Student: Which surface of the target does the binder cover?

Tutor: Mainly the strands and neighbouring loops and helices of the addiction module antitoxin RelB from the Microgenomates group. The structures and binding effects we discuss are all computed, not observed.

Student: Here is the target: MATKILFHREVEKDLKKLPKNIRERFFKRVKSIGQNPLSGIPLKGEFEGSRKVRLGDYRIVYQFSAKKKLALVYRIESRQGVYKK

And here is the starting minibinder, our first parent sequence: DLPPVKVVRVDLAISSKEHIRLMKKAAKRLEKRGYVVYIVPPRERVGNVMNVQLVVAADRPVTEDDKKEVERIVEETVKGKIPFKIKIETRLIM

Predicted structure:
């Protein structure tokens, strides 16, 4: 039984900015997360419980509820911190 | 094709470790009522305030009654110490 994936509003907006081929790969990777939600690498620090998986030059950040088999994908980040901070 | 689903969104202005503890306590109380609660940190911090979202979902679309219940539990937990806003929002689900 696959985990359902909820998308945060910020991710919905970010997807519109991605090239079509990356957006297609994103949805394939999210389907894989739904099939194996514990496969992502746990993030350390603030708000434990988040996990990440790689998507080329990006990573997908999500949280998973085993009780309800529901995950929230809430961030798409650059892997190298190339965004300006 | 991604169908929509409704969730309750709570935006909290977090500025201390006590606020984080209260927010987590509220999230735990909501989970005891059968909701799924996600704590979403802000993409960027502005000064000493961190705008954190609780995304509150259920195994069904939430209703205005759910929003009222979520609001009651959050307010009872934070007791006016944390400014927050609450609304129902639509999200995509897969």
């Amino acid at each position: 039984m696959a985990t359902k994936i909820l998308f945060h509003r910020e991710v919905e907006k970010d997807l519109k900015k991605l090239p079509k081929n990356i957006r297609e790969r994103f949805f394939k990777r999210v389907k894989s997360i739904g099939q194996n939600p514990l496969s992502g690498i746990p993030l350390k620090g603030e708000f434990e419980g988040s996990r990440k998986v790689r998507l080329g030059d990006y990573r997908i950040v999500y949280q998973f509820s085993a009780k309800k088999k529901l995950a929230l994908v809430y961030r798409i980040e650059s892997r190298q911190g190339v965004y300006k901070k | 094709d991604l169908p929509p689903v409704k969730v309750v969104r709570v935006d909290l202005a977090i500025s201390s470790k006590e606020h984080i503890r209260l927010m987590k306590k509220a999230a735990k109380r909501l989970e005891k009522r059968g909701y799924v609660v996600y704590i979403v940190p802000p993409r960027e911090r502005v000064g000493n305030v961190m705008n954190v979202q609780l995304v509150v979902a259920a195994d069904r679309p939430v209703t205005e009654d759910d929003k009222k219940e979520v609001e009651r539990i959050v307010e009872e937990t934070v007791k006016g110490k944390i400014p927050f806003k609450i609304k129902i929002e639509t999200r995509l689900i897969m």

What does I93H do? Ile93, on the binder's fourth strand, packs against target Lys4 and Leu6.

Tutor: It ranks worse. Histidine touches the same pair, but a polar ring probably suits their hydrocarbon surfaces less well. The parent sequence stays unless a mutant beats it.

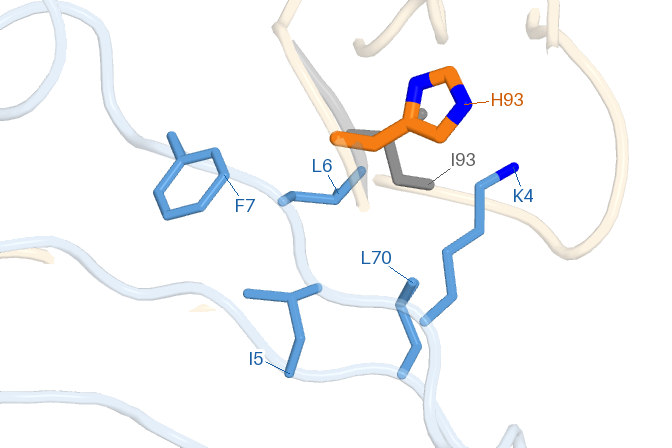
I93H beside target Lys4 and Leu6, with the old side chain gray, the new one orange and target residues blue. The close-ups each come from a single predicted structure, whose polar contacts are dashed; the text goes by what most predictions agree on, which may be fewer bonds.

Student: And Y38H? Tyr38, on the second strand, rests on target Gln63, Leu70, Ala71 and Leu72 and hydrogen-bonds to Leu70's backbone.

Tutor: It comes out behind in the prediction. Histidine hydrogen-bonds to Gln63 but loses Leu70, suggesting it is too small or polar for this largely hydrophobic patch.

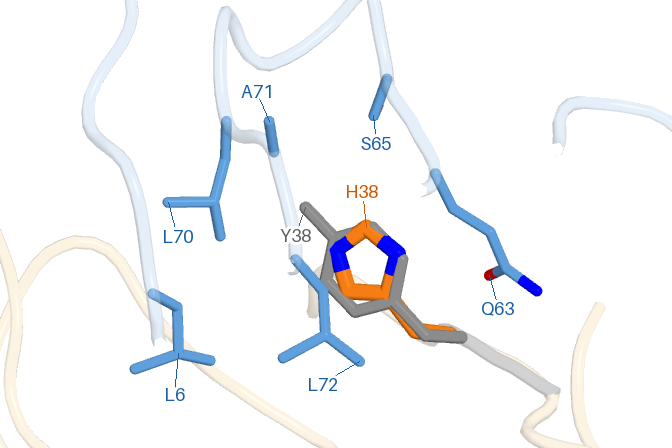
Y38H among target Gln63, Leu70, Ala71 and Leu72.

Student: What about L2K with R43E, both in loops? Leu2 touches target Phe7, while Arg43 forms salt bridges with target Glu10 and Asp14, near Arg75.

Tutor: The modelled interaction gets much weaker. Lys2 sits near target Lys4, and Glu43 near Asp14, despite a new bridge to target Lys84. Either like-charge pairing could be responsible.

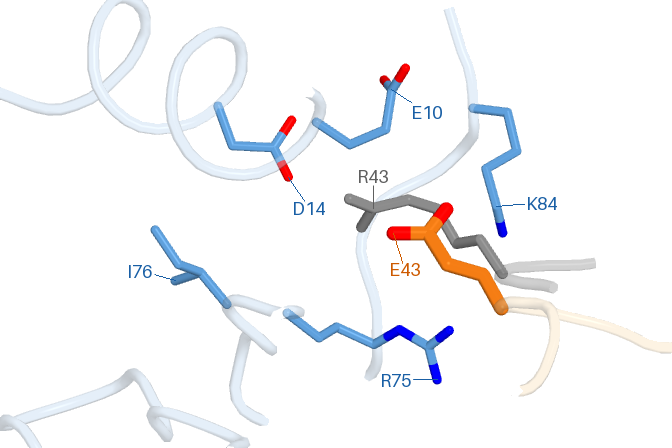
R43E with target Glu10, Asp14, Arg75 and Lys84.

Student: And R43H alone, at the residue bridging Glu10 and Asp14?

Tutor: It scores below the parent sequence. Histidine lies against target Arg75 and makes neither bridge, probably because it is shorter and mostly uncharged.

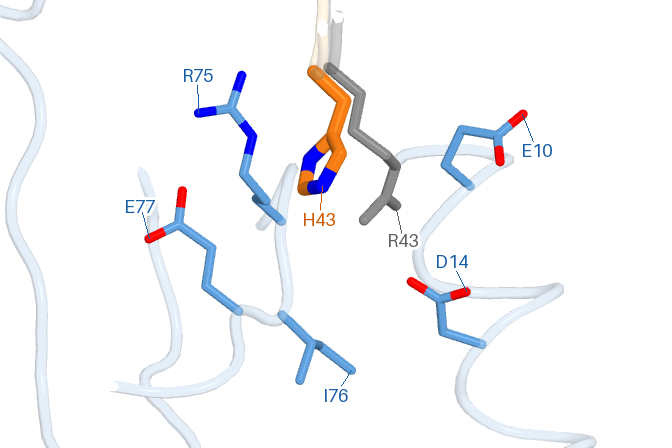
R43H near target Glu10, Asp14 and Arg75.

Student: How about E44R with I93N? Loop residue Glu44 has no lasting target contact, and Ile93 touches target Lys4 and Leu6.

Tutor: The pair is predicted to be deleterious. Arg44 finds no steady partner either, and Asn93 only grazes the target's strand. Lost hydrophobic packing is plausible, though the two effects cannot be separated.

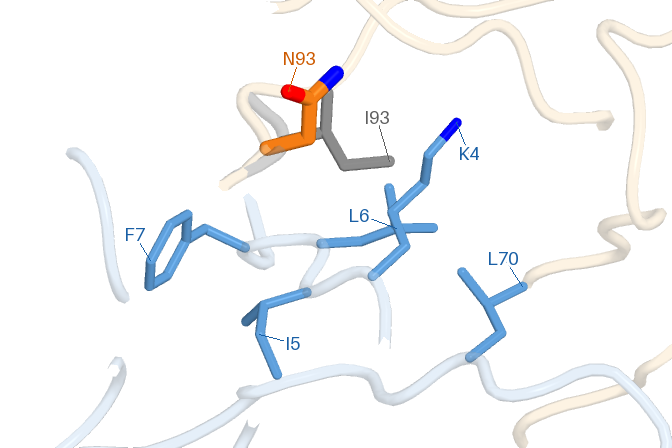
I93N beside target Lys4, Ile5, Leu6 and Phe7.

Student: What of M50R? Met50, on the third strand, leans on target Phe47.

Tutor: It is predicted to be neutral. Arginine keeps that contact and adds a salt bridge to target Glu46, which perhaps barely repays the cost of displacing water.

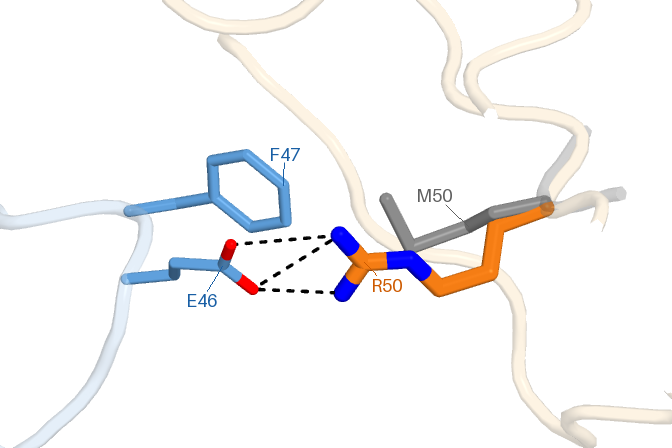
M50R with target Glu46 and Phe47.

Student: And G34D with I39K? Loop residue Gly34 brushes target Lys68. Ile39, on the second strand, touches target Phe47, and its backbone hydrogen-bonds to Gln63.

Tutor: This mutant comes out ahead in the prediction and becomes the parent sequence. Asp34 forms salt bridges with target Lys67 and Lys68, plus a backbone hydrogen bond to Lys68. Lys39 keeps the Gln63 bond but leaves Phe47. Charge pairing may help, but neither mutation can be credited alone.

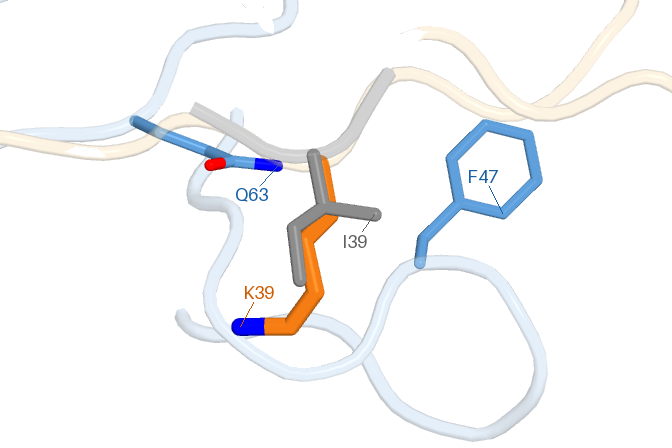
I39K near target Phe47 and Gln63.

Student: What does Y38V do where tyrosine covers target Gln63 and Leu70 through Leu72?

Tutor: It ranks far worse. Valine reaches only Gln63 and Leu72, apparently leaving much of the patch uncovered.

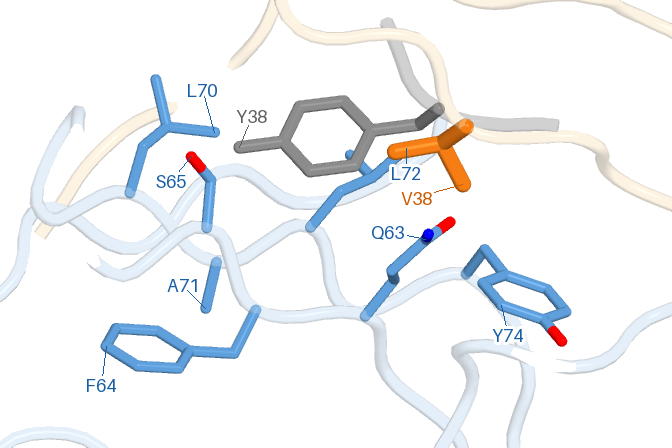
Y38V facing target Gln63, Leu70, Ala71 and Leu72.

Student: And Y38F, at the same tyrosine with its bond to Leu70's backbone?

Tutor: The modelled interaction gets stronger, so Phe38 is carried forward. The hydrogen bond goes, but the ring keeps all four packing partners and also touches target Phe64. A large nonpolar ring seems to matter more than the hydroxyl.

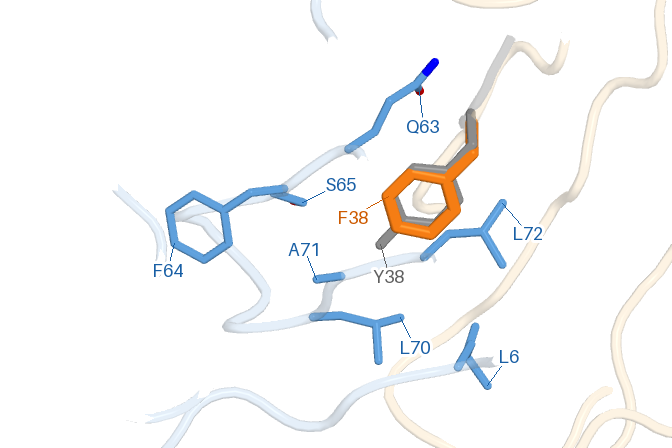
Y38F among target Gln63, Phe64, Leu70, Ala71 and Leu72.

Student: What about E89A, on the fourth strand? Glu89 starts out bridging target Arg9, but in this parent sequence hardly reaches it.

Tutor: It is predicted to be beneficial and joins the parent sequence. Alanine makes no steady target contact, so the contacts don't explain the gain.

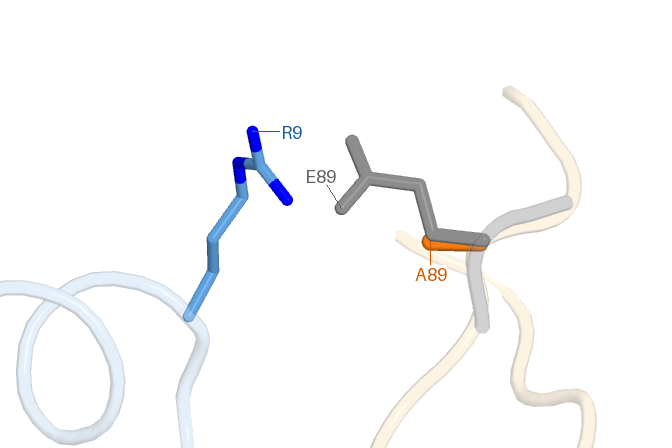
E89A near target Arg9.

Student: And R43W with Q53Y? Arg43 now bridges target Asp14 and lies against Arg75. Gln53, on the third strand, touches and hydrogen-bonds to target His8.

Tutor: Together they score far below the parent sequence. Tyr53 keeps both His8 interactions, Trp43 rests on target Glu10 without a salt bridge, and binder Pro41 loses its backbone bond to Arg75. The missing charge is a suspect, but Tyr53 may contribute.

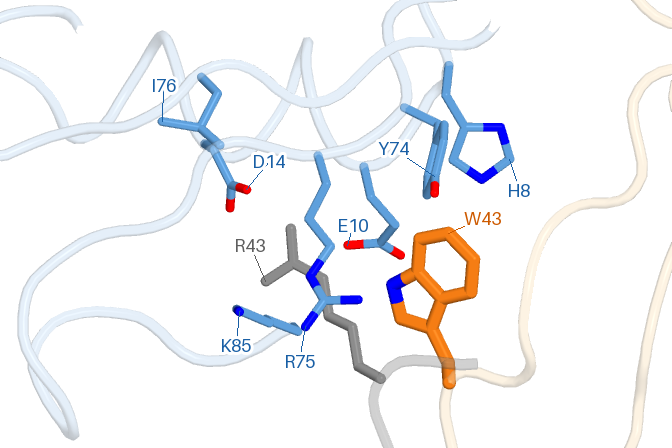
R43W near target Glu10, Asp14 and Arg75.

Student: How does A58S fare? Loop residue Ala58 just skims target Leu70.

Tutor: It ranks about level. Serine is equally peripheral, so its hydroxyl probably has little to act on.

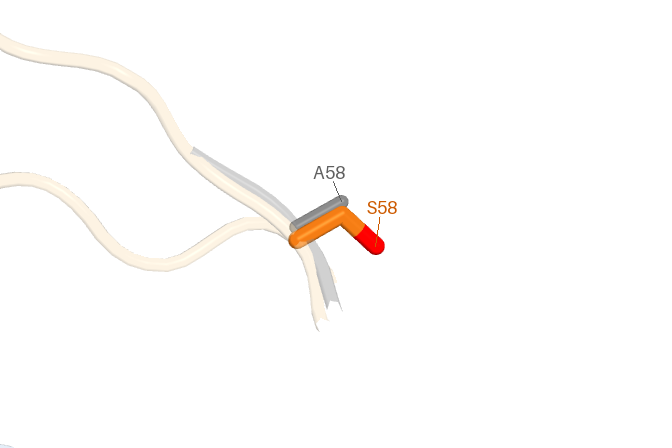
A58S, with no target residue close enough to be drawn.

Student: And F38L, where the ring lies on target Gln63, Leu70, Ala71 and Leu72?

Tutor: It comes out far behind in the prediction. Leucine loses Ala71, and binder Val36 loses target Ser65. As with valine, hydrophobicity seems insufficient without a broad, flat ring.

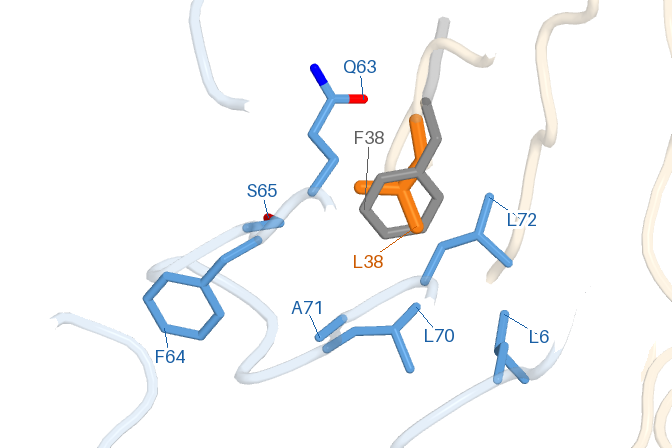
F38L among target Gln63, Leu70, Ala71 and Leu72.

Student: What about P42M? Loop residue Pro42 scarcely contacts target Arg75.

Tutor: The modelled interaction is essentially unchanged. Methionine reaches target His8 and Glu10, but the extra packing may be offset by a more flexible loop.

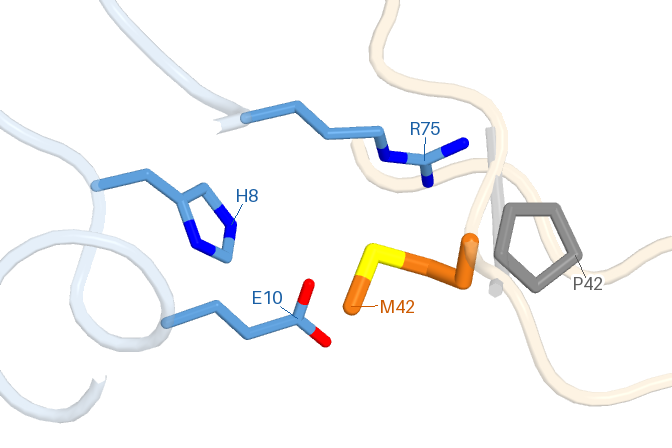
P42M with target His8, Glu10 and Arg75.

Student: And M94F? Met94 ends the fourth strand, pairing backbones with target Ile5 and nestling against Phe7, Val30 and Lys31.

Tutor: It ranks worse. Phenylalanine retains all that and adds packing on target Ile5 and Phe27, so lost contacts are not the explanation. Flexible methionine may simply fit better.

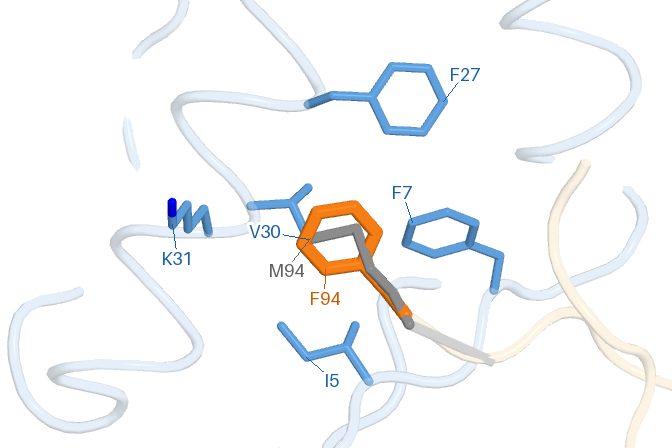
M94F among target Ile5, Phe7, Phe27, Val30 and Lys31.

Student: What does K39S do? Lys39's only steady contact is its backbone bond to target Gln63.

Tutor: It is predicted to be strongly deleterious. That bond survives, but the binder shifts: its Asp34 loses the bridge to target Lys68, its Phe38 leaves Leu70, and its Leu2 leaves Phe7. A larger side chain may steady the arrangement, though the local contacts don't show how.

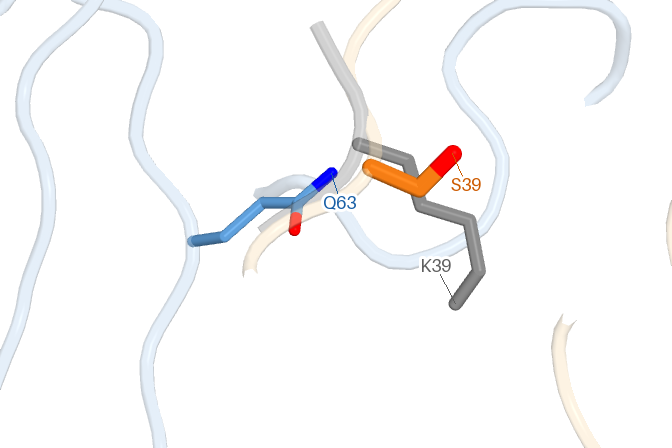
K39S beside target Gln63.

Student: And M94Y, at the methionine touching target Phe7, Val30 and Lys31?

Tutor: It scores below the parent sequence. Tyrosine keeps the backbone pairing and Phe7, but trades Val30 and Lys31 for Phe27. Both aromatic mutants suggest that a rigid ring fits this site poorly.

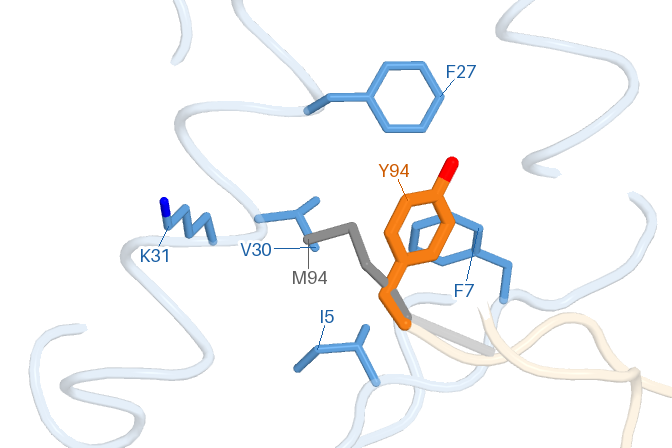
M94Y among target Phe7, Phe27, Val30 and Lys31.

Student: Which design is best overall?

Tutor: The one carrying G34D, Y38F, I39K and E89A, which ranks far better than the start and has a confidently predicted interface: DLPPVKVVRVDLAISSKEHIRLMKKAAKRLEKRDYVVFKVPPRERVGNVMNVQLVVAADRPVTEDDKKEVERIVEETVKGKIPFKIKIATRLIM

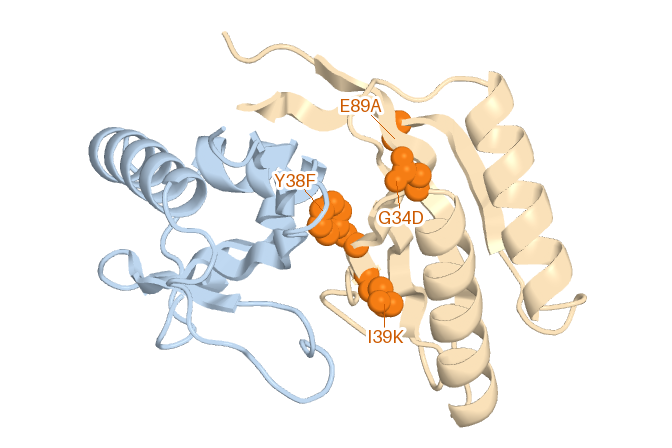
The final complex, with the target pale blue, the binder pale orange and side chains that differ from the start as orange spheres.

Student: So what does this target want from a binder?

Tutor: The predictions favor two anchoring strands. On the binder's second strand, they favor Phe38 over target Gln63 and Leu70 through Leu72, and lysine rather than serine at 39. On the fourth, Leu92 and Met94 pair backbones with target Phe7 and Ile5, with hydrophobic Ile93 between them and flexible Met94 reaching Val30 and Lys31.

In the loops, they favor Arg43 facing target Asp14, and probably Asp34 facing Lys68, although that mutation is never tested alone. Alanine is preferred to glutamate at 89, for unclear reasons, while positions 42, 50 and 58 tolerate the substitutions tried. The predictions argue against smaller side chains at 38, polar ones at 93, aromatic rings at 94 and losing the positive charge at 43.